Client: The target is a histidine kinase/HSP90-like ATPase domain-containing protein from Streptomyces.

Target sequence: MLLRTEFDAGGLPLLRSLVEEVGLRTGLAGAVRGALVQAVAEIAADAVEHGSGAGTVGIRSLDGALCCEVTEHGPGATAERSAGLGPRLAEALVTAPGAGGGRVRVHGTARGTSTTLSVPLPASATAPPATAPPAR

Starting nanobody, numbered sequentially along the chain: QWQLVESGGGLVQAGGSLRLSCTASGFTASDNLTGWYRQTAGNEREWVASITSTGTINYADSVKGRFTISRDNAKNTVYLQMNSLKPEDTAVYYCATTLFPDSYHLSWGQGTPVTVSS

In silico complex, binder last:
Amino acid sequence: MLLRTEFDAGGLPLLRSLVEEVGLRTGLAGAVRGALVQAVAEIAADAVEHGSGAGTVGIRSLDGALCCEVTEHGPGATAERSAGLGPRLAEALVTAPGAGGGRVRVHGTARGTSTTLSVPLPASATAPPATAPPAR
Amino acid sequence: QWQLVESGGGLVQAGGSLRLSCTASGFTASDNLTGWYRQTAGNEREWVASITSTGTINYADSVKGRFTISRDNAKNTVYLQMNSLKPEDTAVYYCATTLFPDSYHLSWGQGTPVTVSS
Repeated sequence: MLLRTEFDAGGLPLLRSLVEEVGLRTGLAGAVRGALVQAVAEIAADAVEHGSGAGTVGIRSLDGALCCEVTEHGPGATAERSAGLGPRLAEALVTAPGAGGGRVRVHGTARGTSTTLSVPLPASATAPPATAPPAR
Repeated sequence: QWQLVESGGGLVQAGGSLRLSCTASGFTASDNLTGWYRQTAGNEREWVASITSTGTINYADSVKGRFTISRDNAKNTVYLQMNSLKPEDTAVYYCATTLFPDSYHLSWGQGTPVTVSS
């Protein structure tokens, strides 16, 4: 797990910054990184506006991709939840030319909505760089 | 070992100012996102301000225009200048940083208490 953090409406700017930091450290090219940051922001804003108002972001490296999961706690992808455009905008962003060929998937549960998105990692960056202090 | 040490908290009257410091040792603060958070009794920690490795700065709405985050790379220190303080700013203030070898979590300092009296 490269990132796990909670967010609410007030914390959306922090969330964007955290996702950008993960993209920088995993070596994403600027265009791919920008697409990822904006896509996560759109999904998270959708969760704030049309969901419970809060959620959790998890980011991991898996199978040569950077995988992000945005989970909201509240009404699932049922008729009770107002439909938002966040996941569609996120998909447009990560599938655009130069964004690396990302994907977005929405999954509804009884406890809430989970939106997953992925962007490919550069071939030479399948593992995180060794930037942590080794003295821990 | 790595360490974060907050300092600069104290008691101040409403309308006053304080400057908090977060000094890093064992790693380079400017290579990481550093954030300020605060916690009041019975509540979760609340994000206040952050500065990224590239220098991008963001603030929570409740502190915009009153608080300023900055970084002194020579001192390996991140500051939070808090002006026009209000009683609702009373909290324990923590700095946190993103450190990551294999798995990511925020790494926290011990906290510095701030009390703003009416």

Consultant: None of these binders has been made or assayed, so the structures and outcomes are all predictions.

Client: What happens with Asp31Glu and Asp102Gly in the binder?

Consultant: In CDR1, the backbone of Asp31 hydrogen-bonds to target Arg25, while Asp102 in CDR3 grazes target Met1. The pair ranks far lower than the start, which remains the current lead. The variant has no reliable placement on the target, and neither swap can be blamed individually from this round.

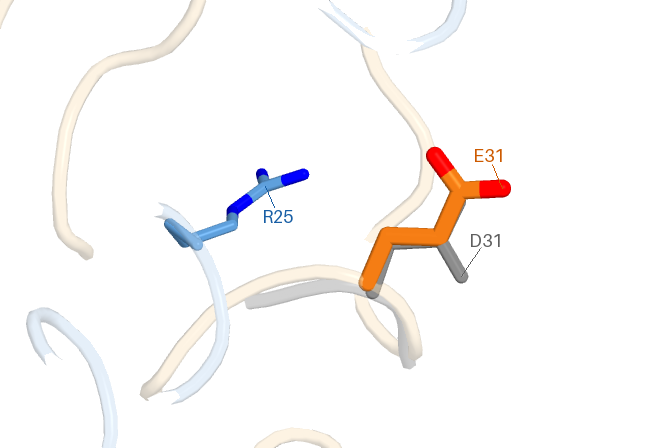
Asp31Glu near target Arg25, with the old side chain gray, the new one orange and the target blue. These views use one predicted model apiece and draw its polar contacts as dashes; some don't hold up in repeat predictions, and the text doesn't count them.

Client: And Ser53Gly on its own?

Consultant: Ser53, in CDR2, hydrogen-bonds to Glu21 on a target helix through both its backbone and its side chain. Predicted binding is much weaker, so the swap is dropped. No dependable bound structure emerges. Glycine offers no side chain to complement the acid and may also loosen the loop.

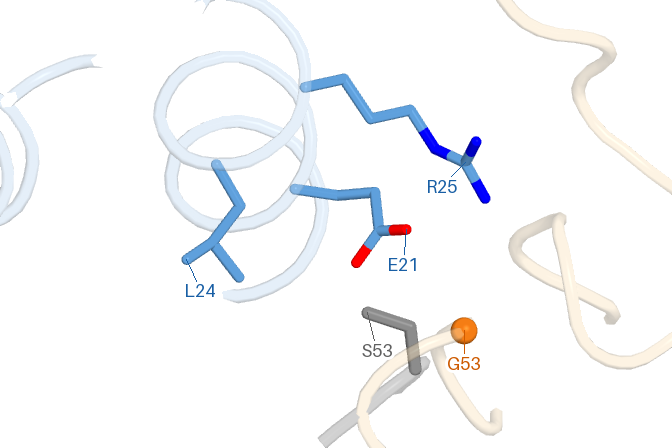
Ser53Gly with target Glu21, Leu24 and Arg25.

Client: What about Thr98Phe together with Asp102Gly?

Consultant: Both CDR3 residues make only faint contact, Thr98 with target Leu18 and Asp102 with target Met1. This variant is superior by the score and becomes the current lead. Phe98 packs against target Leu3 and Leu18, while Gly102 brushes target Leu2. An aromatic ring plausibly covers those leucines better than a small threonine, though the gain belongs to the pair. Since Gly102 is acceptable here, suspicion for the first round shifts toward Asp31Glu.

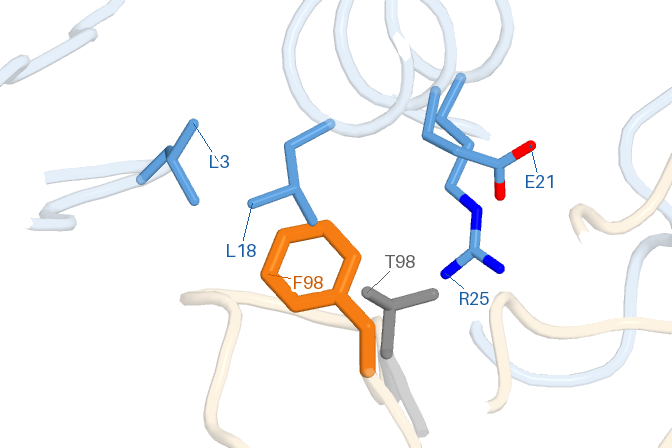
Thr98Phe with target Leu3, Leu18, Glu21 and Arg25.

Client: How do Ser50Phe and Tyr104Leu fare?

Consultant: Ser50 in CDR2 just reaches target Leu14, and Tyr104 in CDR3 rests on the target's strand residues Leu2 and Leu3. Predicted affinity decreases, and neither swap is kept.

Phe50 meets target Pro13, Leu14 and Ser17, while Leu104 holds on to target Leu3 and forms a backbone hydrogen bond with Leu2. Binder Trp47 gains a hydrogen bond to the backbone of target Gly10, and binder Asn58 loses its bond to target Ser17. The added contacts may not repay crowding at position 50 or the loss of the ring at 104.

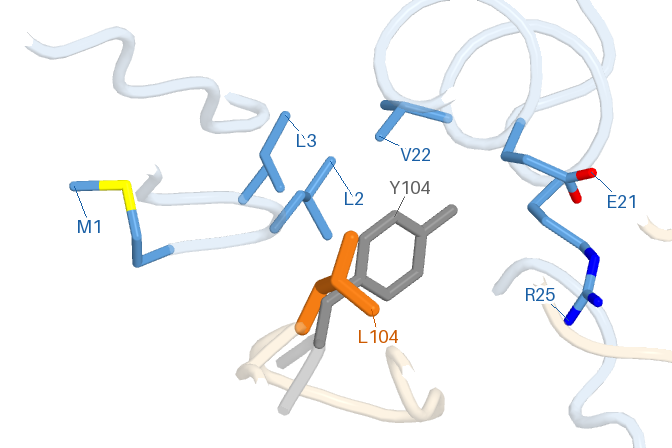
Tyr104Leu with target Leu2, Leu3, Val22 and Arg25 among its neighbours.

Client: Suppose we try Thr52Ile and Phe100Asn?

Consultant: In the current lead, Thr52 of CDR2 lightly touches target Ser17 and Glu21, and Phe100 of CDR3 lies against target Leu2 and Arg25. The result is far inferior by the score, so the lead holds. There is no trustworthy pose to inspect. Small, polar asparagine would probably give up the ring's packing, but isoleucine could also be at fault.

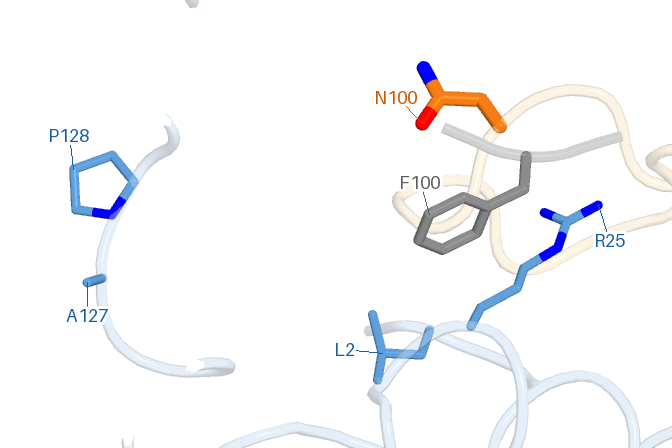
Phe100Asn with target Leu2, Arg25, Ala127 and Pro128.

Client: What comes of Ser53Glu with Tyr104Phe?

Consultant: Ser53 is hydrogen-bonded to target Glu21, and Tyr104 sits on target Leu2 and Leu3. Together the swaps are predicted to diminish binding sharply, and both are discarded. The model cannot settle on a complex. Repulsion between the new glutamate and target Glu21 is a likely cause, although this round does not isolate it.

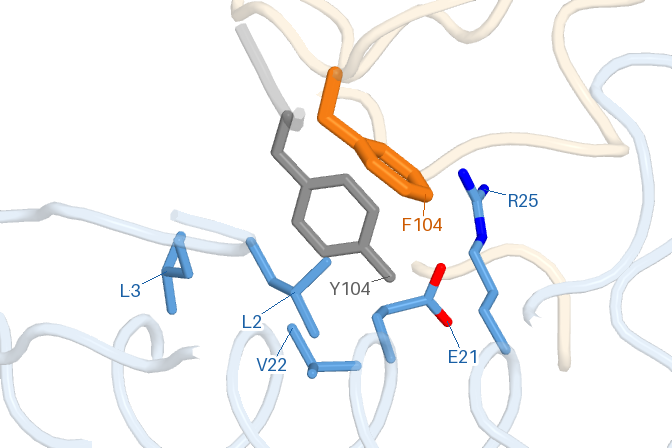
Tyr104Phe, laid onto the earlier design's pose, with target Leu2, Leu3, Glu21, Val22 and Arg25.

Client: How about Asn58Ser?

Consultant: Asn58, in CDR2, leans on target Pro13 and hydrogen-bonds to target Ser17. The variant ranks higher and takes over as the current lead. Ser58 only skims those same residues, so the contacts do not explain the gain. A hydrogen bond seen in a model is not always worth preserving.

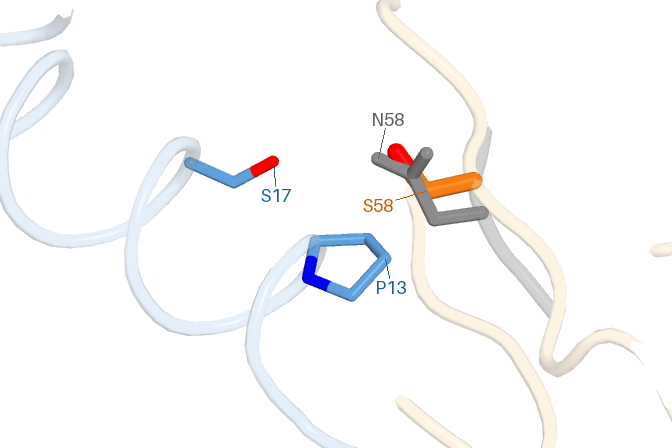
Asn58Ser with target Pro13 and Ser17.

Client: What do Phe27His and Gly102Arg do?

Consultant: Phe27 in CDR1 has a glancing contact with target Pro133, as Gly102 does with target Met1 and Leu2. Predicted affinity decreases steeply, leaving the lead unchanged. No credible bound arrangement is found, and such slight original contacts do not account for the loss. Either swap might disturb the shape of its loop.

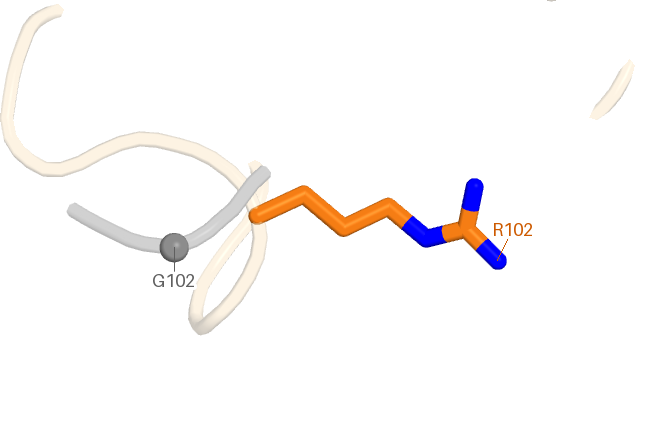
Gly102Arg, with no target residue close enough to be drawn.

Client: And Phe100Tyr?

Consultant: In this lead, Phe100 packs against target Leu2. With tyrosine, predicted binding is weaker, so phenylalanine stays. Tyr100 touches target Leu2, Arg25 and Pro129, so the loss is not evident from its contacts. The added hydroxyl may be awkward to accommodate in this version of the loop.

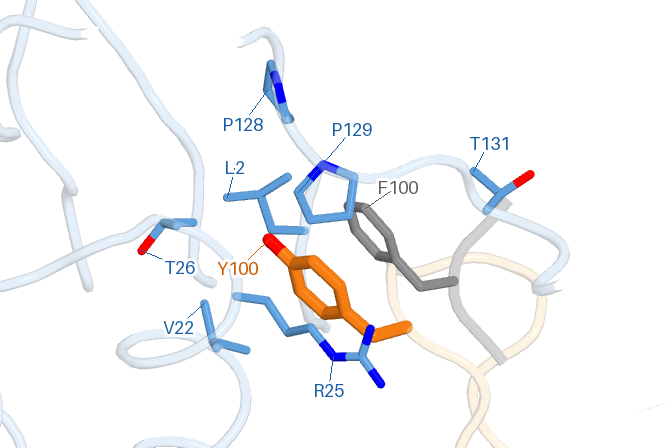
Phe100Tyr with target residues including Leu2, Arg25, Pro128 and Pro129.

Client: Where does Phe98Tyr plus Pro101Asp land?

Consultant: Phe98 covers target Leu3 and Leu18, whereas Pro101, also in CDR3, has no consistent partner. The pair is predicted to boost binding, and both swaps enter the current lead.

Tyr98 retains both leucines, Asp101 grazes target Ala130, and binder Tyr104 gains packing against target Arg25. Binder Phe100 now lies along the target's proline-rich tail, with backbone hydrogen bonds to Thr131. Removing the binder's rigid proline may let CDR3 fit there, but the two swaps' contributions cannot be separated.

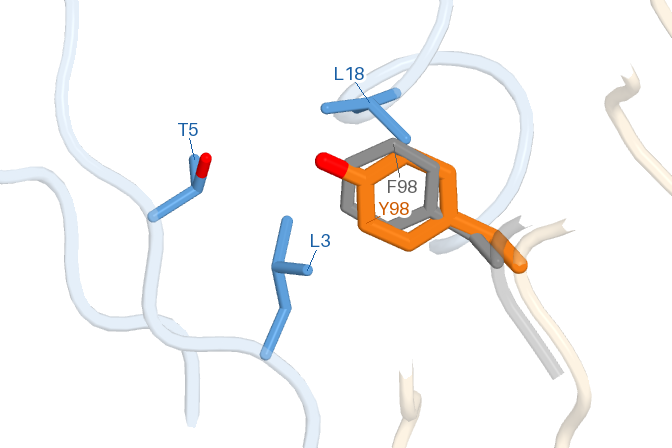
Phe98Tyr with target Leu3, Thr5 and Leu18.

Client: What if Phe100Tyr is combined with Tyr104Phe?

Consultant: Besides its backbone bonds, Phe100 contacts target Leu2, Arg25, Pro128, Pro129 and Thr131. Tyr104 pairs its backbone with target Leu2, packs against target Leu3, Val22 and Arg25, and hydrogen-bonds to that arginine. The variant ranks about level, so the lead is retained.

Tyr100 keeps the bonds to target Thr131, with packing reduced to Arg25 and Pro128. Phe104 loses the hydrogen bond to target Arg25 but keeps the other contacts and adds target Glu21. The ring at 104 thus seems to matter more than its hydroxyl, which also points to Ser53Glu as the trouble in that earlier pairing.

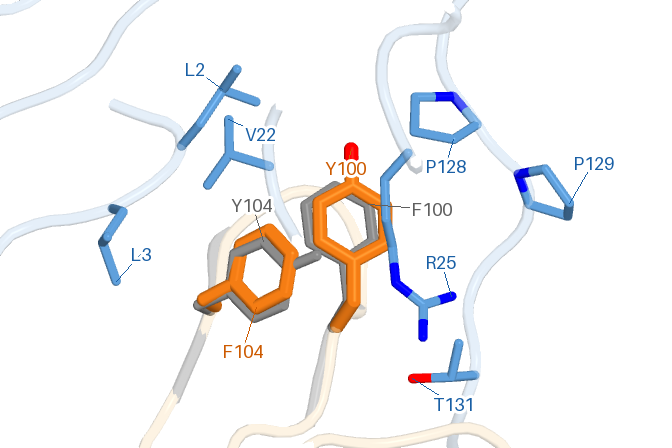
Phe100Tyr and Tyr104Phe with target residues including Leu2, Leu3, Arg25 and Thr131.

Client: And Phe100Tyr alone, on this lead?

Consultant: Phe100 again starts out between target Leu2, Arg25 and the tail. Predicted affinity is essentially unchanged, and the swap is not adopted. Tyr100 preserves all the contacts and adds target Ala130. The same swap ranked lower before binder positions 98 and 101 changed, so its effect appears to depend on the surrounding loop.

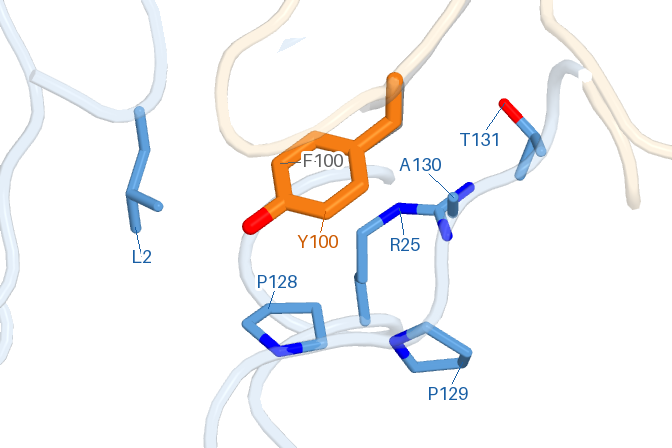
Phe100Tyr with target Leu2, Arg25 and Pro128 through Thr131.

Client: How does Ser53Ile with Phe100Glu compare?

Consultant: Ser53 supplies hydrogen bonds to target Glu21, and Phe100 spans target Leu2, Arg25 and the tail. This design ranks far lower and is set aside. Its position on the target is too uncertain to read contacts from. Isoleucine would put a greasy side chain beside an acid, and glutamate a charge against leucine and prolines. Either mismatch could be responsible.

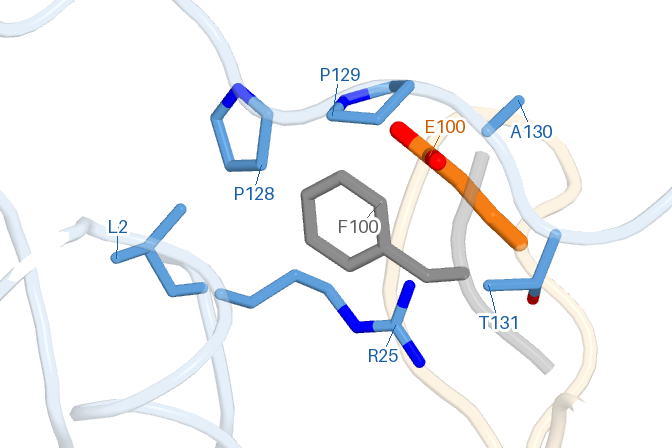
Phe100Glu, laid onto the earlier design's pose, with target Leu2, Arg25 and Pro128 through Thr131.

Client: What is the effect of Gly26Ala?

Consultant: Gly26 in CDR1 only brushes target Pro133. The variant is comparable by the score, and the lead keeps glycine. Ala26 makes faint contact with target Ala132, Pro133 and Pro134, probably too peripheral for an extra methyl group to matter.

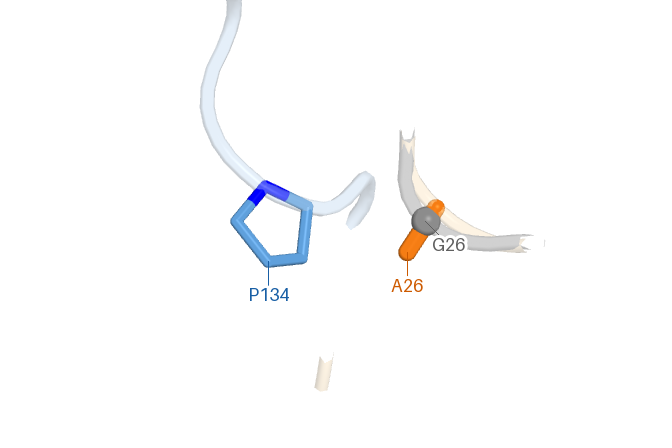
Gly26Ala with target Pro134.

Client: And next door, Phe27Tyr?

Consultant: Phe27 now skims target Thr131 and Ala132. Predicted binding hardly moves, so the lead stands. Tyr27 makes the same light contacts, suggesting that the hydroxyl has room but finds no useful partner.

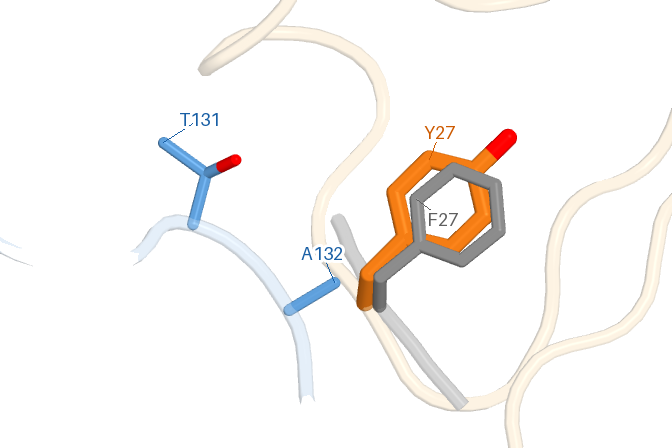
Phe27Tyr with target Thr131 and Ala132.

Client: What does Ser53Lys give?

Consultant: Ser53 still holds target Glu21 through backbone and side chain. Lysine ranks about the same and is not carried forward. It only just reaches Glu21, and some packing disappears elsewhere: binder Leu33 with target Glu21, binder Tyr98 with target Leu3, and binder Phe100 with target Pro129. Binder Tyr104 picks up contact with Glu21. The serine's hydrogen bonds are evidently replaceable, perhaps because a positive charge near the acid compensates.

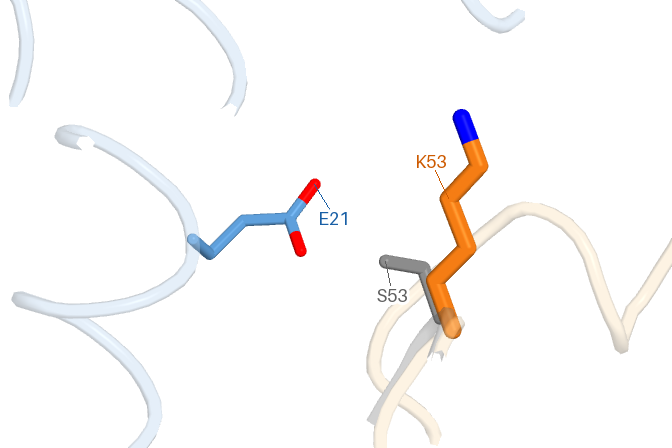
Ser53Lys with target Glu21.

Client: And Ser53Arg?

Consultant: It replaces the same serine bonded to target Glu21. Predicted affinity holds roughly steady, and serine stays. Arg53 packs against Glu21 and forms a salt bridge with it, but also comes close to the positive charge of target Arg25, so attraction and repulsion may cancel. Packing against Glu21 again passes from binder Leu33 to binder Tyr104.

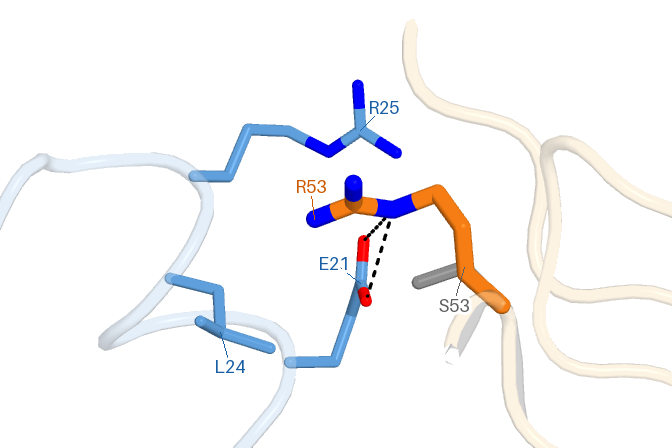
Ser53Arg with target Glu21, Leu24 and Arg25.

Client: Which design ranks highest overall?

Consultant: The one carrying Asn58Ser, Thr98Tyr, Pro101Asp and Asp102Gly relative to the start. Its predicted binding is far stronger than the starting design's, and its interface is modelled with confidence.

Final sequence: QWQLVESGGGLVQAGGSLRLSCTASGFTASDNLTGWYRQTAGNEREWVASITSTGTISYADSVKGRFTISRDNAKNTVYLQMNSLKPEDTAVYYCATYLFDGSYHLSWGQGTPVTVSS

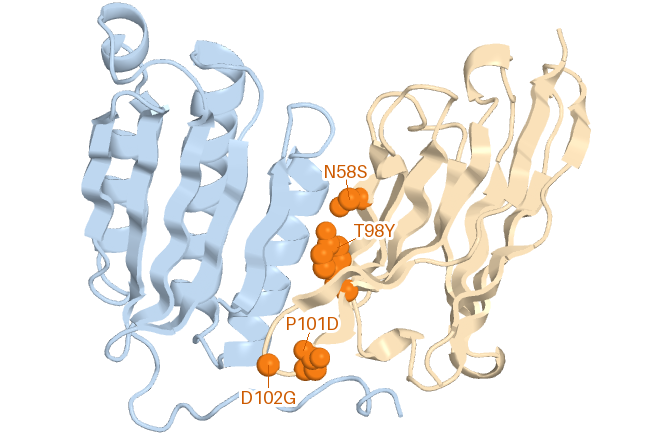
The whole final complex, with the target pale blue, the binder pale orange and the side chains that differ from the start as orange spheres.

Client: So what does this target want from a binder?

Consultant: The predictions favor aromatic side chains at three CDR3 positions. Tyrosine or phenylalanine at 98 covers target Leu3 and Leu18. Phenylalanine at 100 links target Leu2 and Arg25 to the proline-rich tail, with tyrosine matching it only in the final loop, which includes Asp101 and Gly102. Either ring at 104 lies against target Leu3, Val22 and Arg25.

Along the target helix, binder Leu33, Tyr37 and Trp47 surround target Leu14, while binder Trp2 meets the tail, though no round varies these. Facing target Glu21, position 53 suits serine, and lysine or arginine does about as well. At 58, serine is favored over asparagine.

The predictions argue against glycine at 53. Less certainly, because these swaps come in pairs, they also disfavor glutamate or isoleucine at 53, asparagine or glutamate at 100, glutamate at 31, and the combinations Ser50Phe with Tyr104Leu and Phe27His with Gly102Arg. Overall they favor rings on the nonpolar patches and a polar or positive partner for target Glu21, and extra contacts alone do not ensure a higher rank.